The target is a 2Fe-2S ferredoxin-type domain-containing protein from a Cloacimonadota bacterium, and the sequence used here may be just one domain of it. The binding site spans several strands, the neighbouring loops and a few helical residues, with a mix of charged and hydrophobic side chains.

Target sequence: MAKVYFSKEKVSFDVDQPISILSLALNNNIPITHRCGAELKCSSCKFRMLEGEKAFSEPSTAEIRLLKKFDYPDFIRLACQAKVDPDFEGTIEVGTIIKTHNKQRKTFK

The starting design is a 67-residue minibinder: SELEKKLEKLIKELKRLAERLEKNPDDEKIKKEAMRIADEAMKLAKAMGKEAKERVDKVLDSPGLFS

A model of the two together, with the target as the first chain:
């Protein structure tokens, strides 16, 4: 049974079925930015693969194109697309990314 | 060590680029350079160990880079 560690929240969750990082986070109330509902329409559900990159499903051609469009590093995947292999043996560590929509700064001109 | 010196330089440059992106978020050239440096820094840090990874990951959480 694979175990995913969320580095910012310092919690782990067991995975017994294939599941995306987005679904795993949402099911467990881990904050993560998301907008397009796993439709590959935007890059808002980014996360960092900190350890255990091989535990994640291979990216589709569509995901690869989107990641290349924004020149994201190799450690970035889309949480809606990256599914965890429940049989992976090893350390799986991820870093969530949160875009603060409510922090539109009121900057004085 | 030489690896530590290299990592420190990458982290310093990444912080500098993140600050520039906070001031000018639409600068595509700075974005591209920041992503290249971020990729190199994380690859080096993963080879060095857990502490190095945590140092780089903290910088990558900066508001200018992926927001």
């Amino acid at each position: 049974m694979a175990k995913v560690y969320f580095s910012k929240e310092k919690v782990s969750f067991d995975v017994d079925q294939p599941i995306s990082i987005l679904s795993l986070a949402l099911n467990n109330n881990i904050p993560i930015t998301h907008r397009c509902g796993a439709e590959l329409k935007c890059s808002s559900c980014k996360f960092r693969m900190l350890e255990g990159e091989k535990a994640f499903s291979e990216p589709s051609t569509a995901e690869i194109r989107l990641l290349k469009k924004f020149d994201y590093p190799d450690f970035i995947r889309l949480a809606c697309q990256a599914k965890v292999d429940p049989d992976f043996e090893g350390t799986i560590e991820v870093g969530t990314i949160i875009k603060t929509h409510n922090k539109q700064r009121k900057t004085f001109k | 060590s030489e690896l530590e010196k290299k990592l420190e330089k990458l982290i310093k440059e990444l912080k500098r680029l993140a600050e520039r992106l906070e001031k000018n978020p639409d600068d595509e050239k700075i974005k591209k350079e920041a992503m290249r440096i971020a990729d190199e820094a994380m690859k080096l840090a993963k080879a060095m160990g857990k502490e190095a990874k945590e140092r780089v990951d903290k910088v990558l959480d900066s508001p200018g880079l992926f927001s």

Every structure and binding effect described here is a computer prediction, with nothing measured in the lab.

The binder meets the target with its second and third helices and its tail. Its Met42, Leu60 and Phe66 gather around target Phe75, while its Asp57 and Asp61 pair with target Arg48. Each step makes one or two substitutions in the reference, meaning the best design so far, and is dropped unless it improves on it.

After p.Asp57Asn, the binder is predicted to bind about as before. The salt bridge to target Arg48 becomes a hydrogen bond, and contact with target Leu50 survives. A neutral polar group seems adequate in this setting, and the starting design remains the reference.

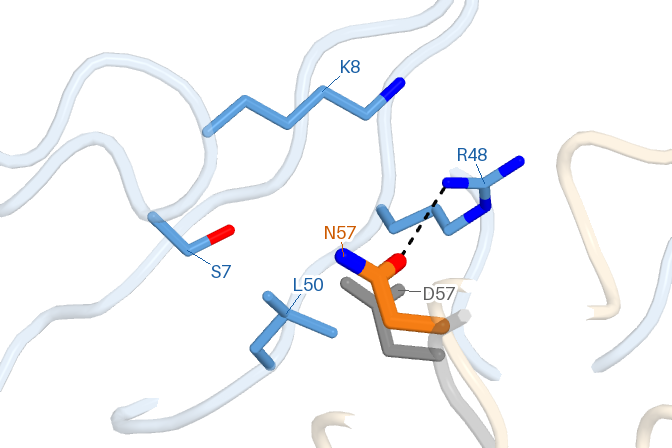
Binder p.Asp57Asn near target Ser7, Lys8, Arg48 and Leu50, with the old side chain in gray, the new one in orange and target residues in blue. Throughout, dashed lines are the polar contacts of just the one model drawn; some don't hold up in repeat predictions, and the text doesn't count them.

The next substitution is p.Leu60Tyr, and the modelled hold on the target is far looser. The leucine rests against target Arg48 and Phe75, whereas the tyrosine design cannot be placed on the target with any confidence. A large, rigid ring may simply not fit there.

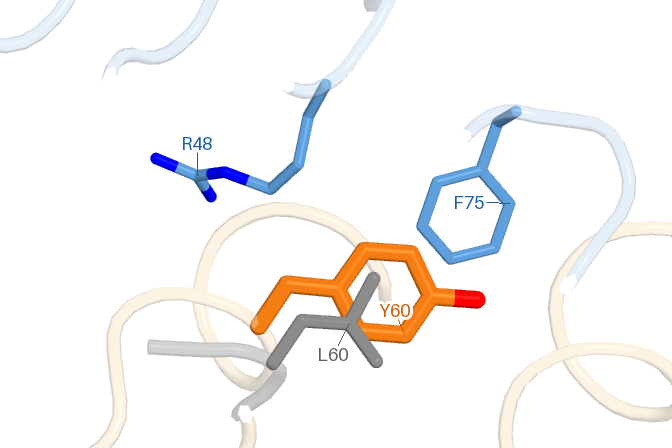
Binder p.Leu60Tyr beside target Arg48 and Phe75.

With p.Lys50Arg, predicted binding goes up against the reference. The lysine has no lasting partner, but arginine lies against target Tyr5 and Glu93 and forms a salt bridge with the latter. Its broad, flat guanidinium group plausibly suits an aromatic ring and an acid side by side. Elsewhere, binder Lys46 gains a salt bridge to target Glu53, while two polar links to target Asp74 disappear. This design becomes the reference.

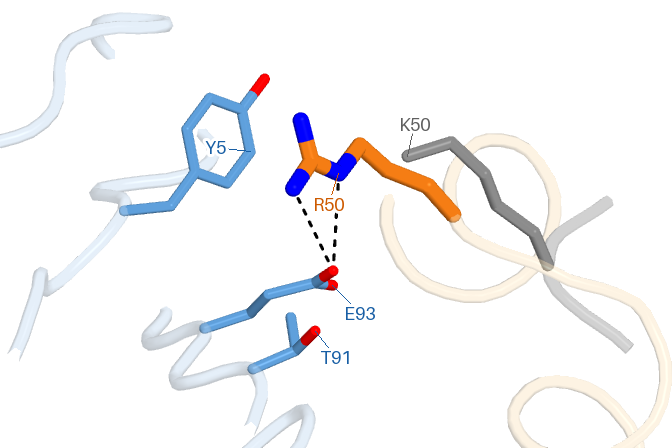
Binder p.Lys50Arg with target Tyr5, Thr91 and Glu93.

Tried on this new background, p.Asp57Asn gives what is probably a weaker binder, by prediction. The aspartate now does more, bridging to both Lys8 and Arg48 of the target and hydrogen bonding to its Ser7. Asparagine keeps only an Arg48 hydrogen bond and the Leu50 contact. The same substitution may cost more here because there is a larger network to lose.

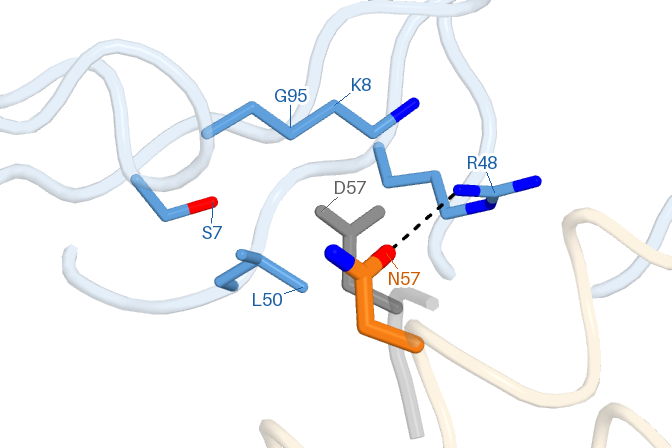
Binder p.Asp57Asn among target Ser7, Lys8, Arg48 and Leu50.

After p.Lys31Glu and p.Lys46Leu together, the binder is expected to bind far more loosely. Glu31 finds a salt bridge with target Lys103, but Leu46 cannot pair with target Glu53 and only grazes target Leu50. The whole binder shifts on the surface, and the damage cannot be assigned to either substitution alone.

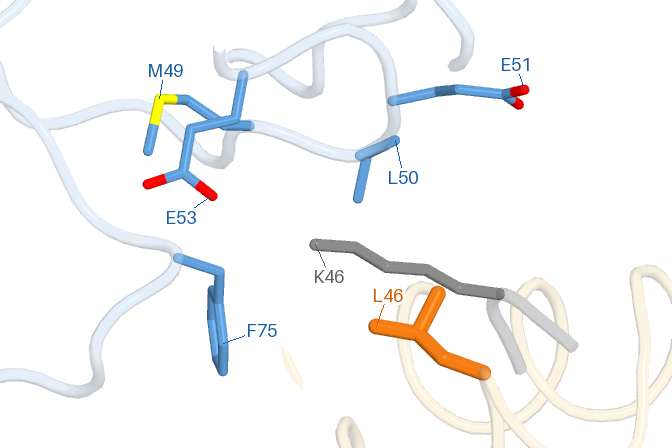
Binder p.Lys46Leu near target Met49, Leu50 and Glu53.

Then comes p.Lys53Arg, which leaves the computed hold neither tighter nor looser. Both side chains touch target Leu50 and form salt bridges with target Glu51 and Glu93. Arginine adds some contact with Glu51, but lysine apparently already supplies the charge this spot can use.

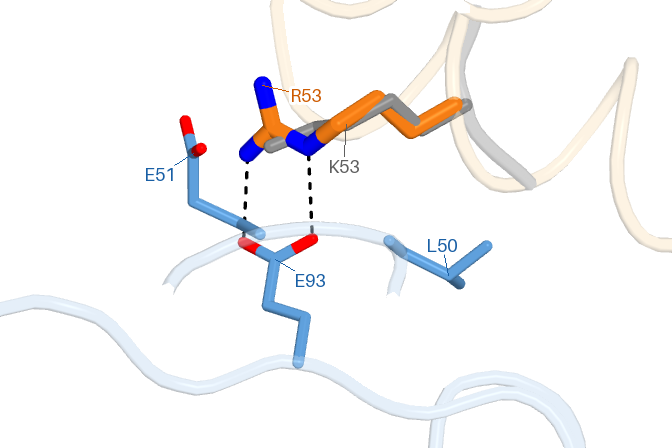
Binder p.Lys53Arg with target Leu50, Glu51 and Glu93.

Pairing p.Glu28Asp with p.Lys46Tyr brings predicted binding down. The shorter Asp28 no longer sits close to the like charge of target Asp71. Tyr46 hydrogen bonds to the backbone of target Met49 and keeps the Leu50 contact, but gives up the salt bridge to target Glu53. That lost charge is a plausible cause, though the two substitutions are not tested apart.

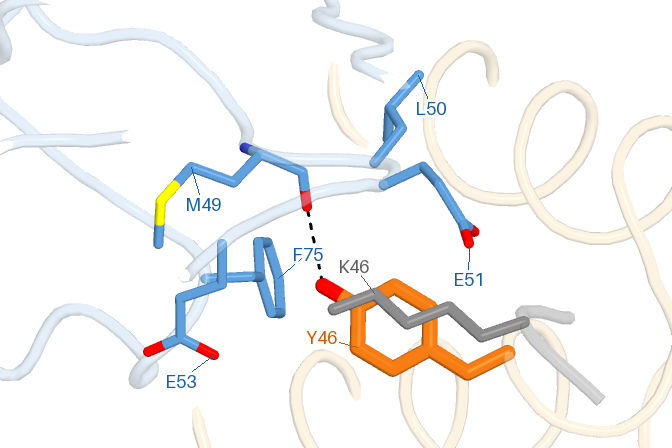
Binder p.Lys46Tyr near target Met49, Leu50 and Glu53.

The design with p.Glu54Phe and p.Leu60Ile is modelled as a poorer binder. Glu54 hydrogen bonds to target Tyr5, touches Ser7 and pairs with Lys10, and phenylalanine retains none of this. Ile60 still meets target Arg48 and Phe75 but loses the leucine's backbone hydrogen bond to Arg48. The binder also moves, and either substitution could be responsible.

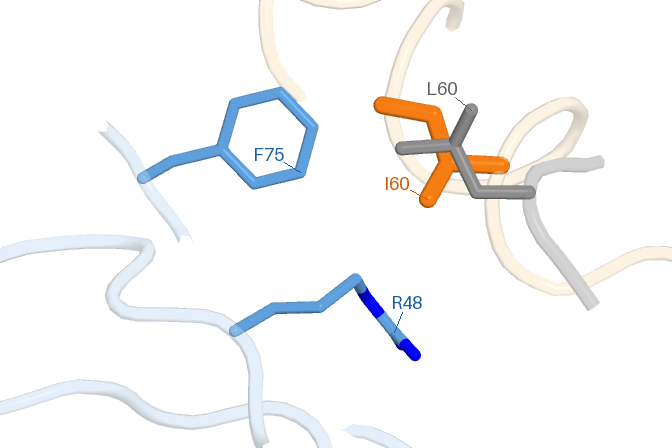
Binder p.Leu60Ile beside target Arg48 and Phe75.

After p.Glu54Leu on its own, the prediction is for looser binding. Leucine makes no stable contact in place of the glutamate's links to target Tyr5, Ser7 and Lys10, and binder Arg50 loses touch with Tyr5 as well. This patch appears to need a polar partner, which may also help keep the neighbouring arginine seated.

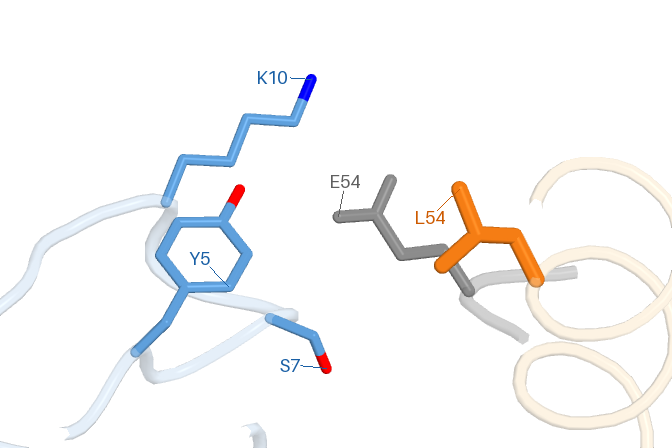
Binder p.Glu54Leu facing target Tyr5, Ser7 and Lys10.

Over on the second helix, p.Lys31Gly loosens the modelled hold. The lysine only brushes target Phe70, so little direct contact is lost, yet the binder shifts and its Arg50 leaves target Tyr5. Glycine tends to destabilise helices, but the contacts themselves do not explain the result.

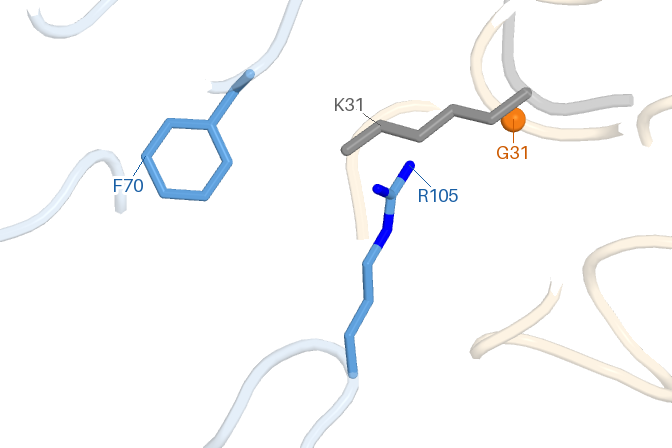
Binder p.Lys31Gly near target Phe70 and Arg105.

With p.Lys31Ser, computed binding is down against the reference. Serine makes no regular contact either, the binder again shifts, and its Lys46 loses the salt bridge to target Glu53. Glycine's flexibility is therefore unlikely to be the whole story, and the lysine's length, charge or helix preference may matter.

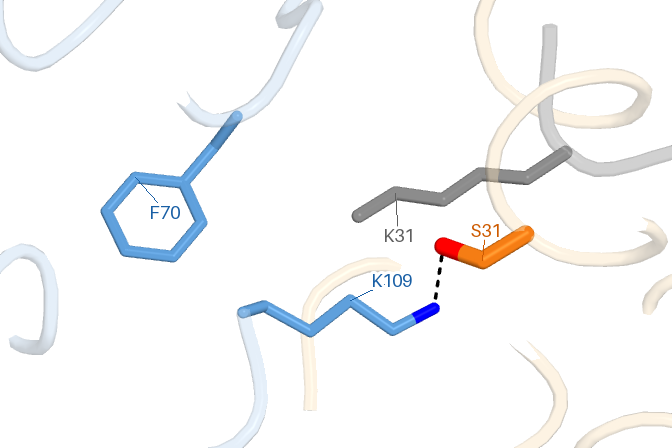
Binder p.Lys31Ser near target Phe70 and Lys109.

Combining p.Lys46Arg and p.Ser67Asn yields a design predicted to be a better binder. Arg46 keeps the salt bridge to target Glu53 and adds hydrogen bonds to the backbone of target Met49 and Leu50, making use of arginine's several donors. At the tail, where serine has no consistent partner, Asn67 hydrogen bonds to the backbone of target Ile98 and nestles against Lys99 and Thr100. Either or both could supply the gain, and both carry forward in the new reference.

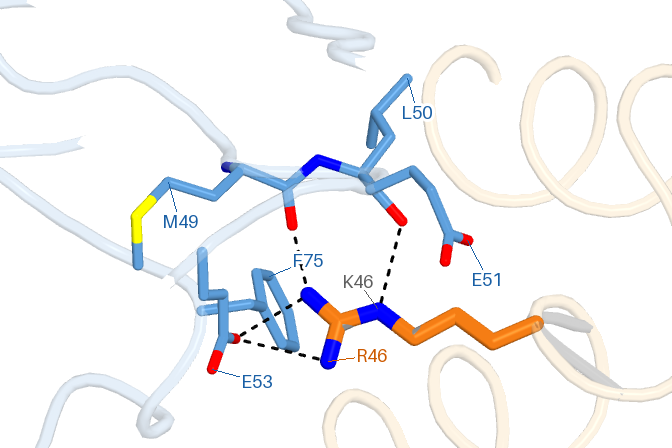
Binder p.Lys46Arg with target Met49, Leu50 and Glu53.

After p.Glu54Ile, the binder is expected to bind much more loosely. The hydrogen bond to target Tyr5 and the salt bridge to Lys10 vanish, and binder Arg50 no longer lies against target Tyr5 or Glu93. Like phenylalanine and leucine, isoleucine finds nothing to hold here, which suggests that hydrophobic bulk cannot replace the carboxylate.

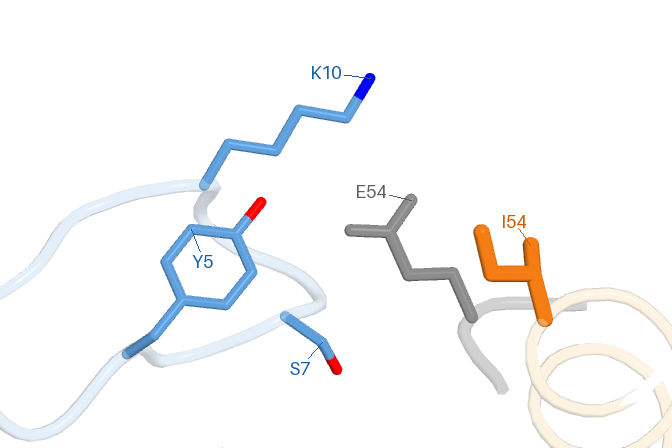
Binder p.Glu54Ile facing target Tyr5, Ser7 and Lys10.

One helical turn along, p.Asp57Leu makes the predicted hold far looser. Leucine preserves the contact with target Leu50 but none of the polar bonds to target Ser7, Lys8 and Arg48. Binder Arg50 also loses both its partners. Asparagine can still hydrogen bond to Arg48, which may be why it is the milder replacement.

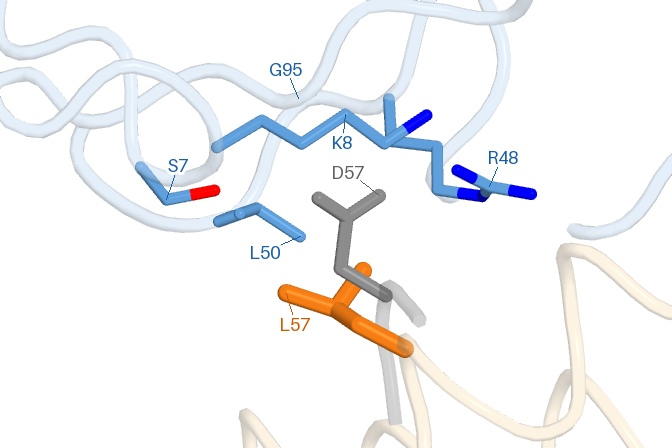
Binder p.Asp57Leu among target Ser7, Lys8, Arg48 and Leu50.

Together, p.Lys53Arg and p.Asp57Asn leave modelled binding roughly flat, so the reference stands. Arg53 keeps the salt bridges to target Glu51 and Glu93, while Asn57 trades the aspartate's network for a hydrogen bond to target Arg48, still touching Leu50. The contacts do not show why that loss is tolerated here when it was costly on the previous reference.

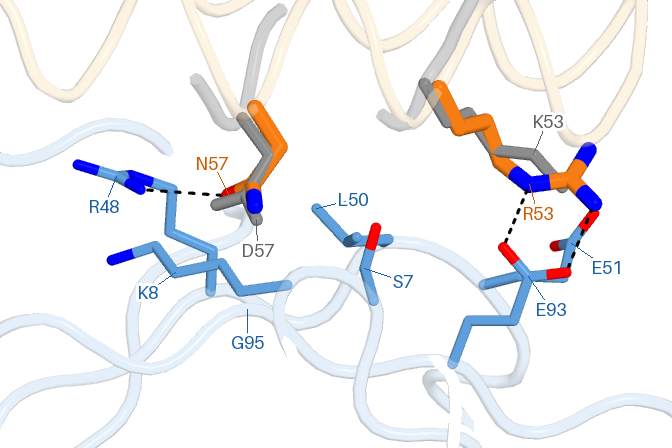
Binder p.Lys53Arg and p.Asp57Asn with target Lys8, Arg48, Leu50, Glu51 and Glu93.

The p.Arg50Ile design is predicted to be a much worse binder. Isoleucine engages neither target Tyr5 nor Glu93, and binder Arg46 loses its hydrogen bond to the backbone of target Leu50. Since lysine also fails to settle here, arginine's reach and shape probably matter along with its charge.

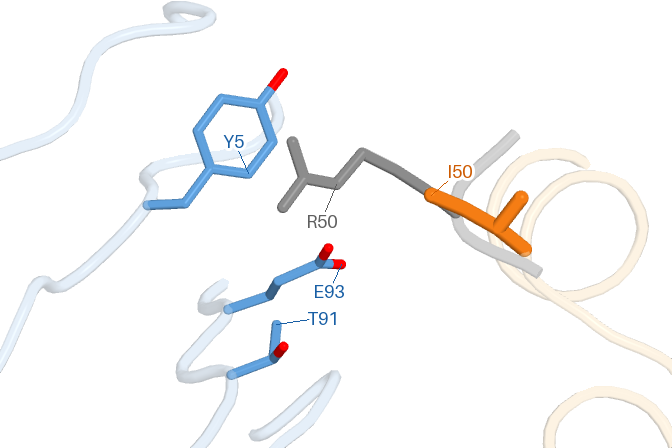
Binder p.Arg50Ile with target Tyr5, Thr91 and Glu93.

After p.Lys31Arg and p.Lys53Arg, the binder is expected to bind much as before, and neither is kept. Arg31 turns a glancing contact with target Phe70 into a hydrogen bond to its backbone and adds a salt bridge to target Asp71. Arg53 again holds target Glu51 and Glu93, while binder Asn67 slips off target Thr100. New contacts do not always add up to a predicted gain.

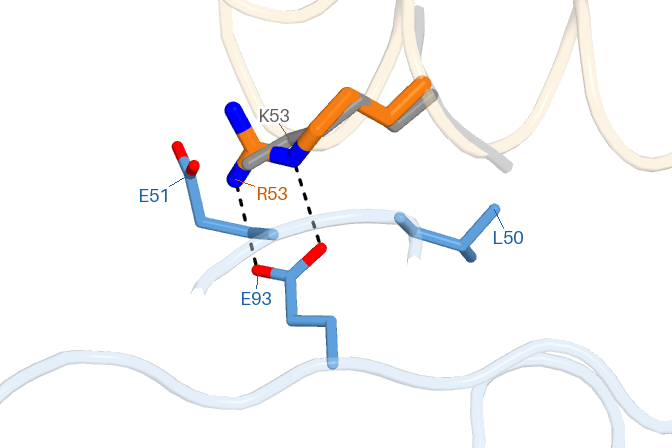
Binder p.Lys53Arg with target Leu50, Glu51 and Glu93.

With p.Arg46Tyr and p.Asp61Trp, the computed hold is far looser. Tyr46 retains hydrogen bonds to the backbone of target Met49 and Leu50 but cannot form the salt bridge to Glu53. Trp61 leans on target Lys8, replacing the aspartate's salt bridges to Lys8 and Arg48. Removing charge pairs at two places is a likely cause, though their shares are unknown.

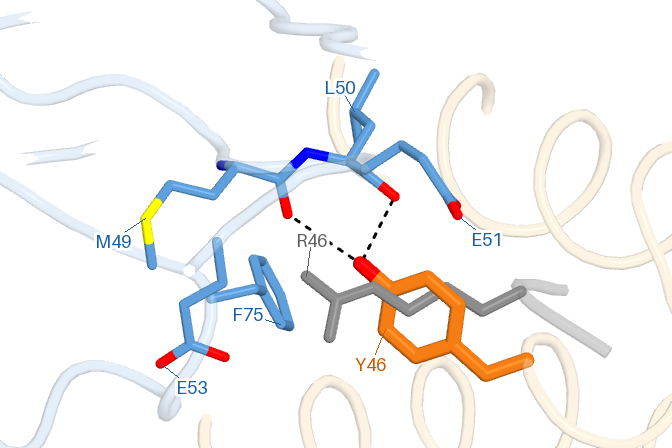
Binder p.Arg46Tyr near target Met49, Leu50 and Glu53.

The best design overall carries p.Lys46Arg, p.Lys50Arg and p.Ser67Asn. It is predicted to bind far better than the start, with a confidently modelled interface.

Final sequence: SELEKKLEKLIKELKRLAERLEKNPDDEKIKKEAMRIADEAMKLARAMGREAKERVDKVLDSPGLFN

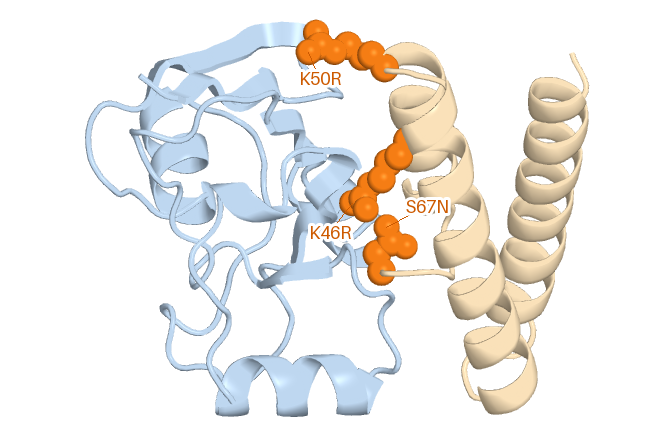
The final complex, with the target in pale blue, the binder in pale orange and side chains that differ from the start as orange spheres.

For this target, the predictions favor a binder with positive charges followed by negative ones along its binding face. The basic stretch has arginine at 46 for target Glu53 and the Met49 and Leu50 backbone, arginine at 50 for target Tyr5 and Glu93, and either lysine or arginine at 53 for target Glu51 and Glu93. The acidic stretch has Glu54 for target Tyr5 and Lys10, then Asp57 and Asp61 for target Lys8 and Arg48. Asparagine at 57 is tolerated in some backgrounds but never improves the prediction.

Beside these charges, the favored design places Met42 and Leu60 against target Phe75, and Phe66 against target Tyr72, Pro73 and Ile76. Its Asn67 reaches the backbone of target Ile98, although that benefit is never separated from Arg46's. Position 31 fares best with a long, basic side chain.

The predictions argue against tyrosine at 60, glycine or serine at 31, and hydrophobic replacements at 50, 54 and 57. The same caution applies to 46 and 61, where the evidence comes only from paired substitutions.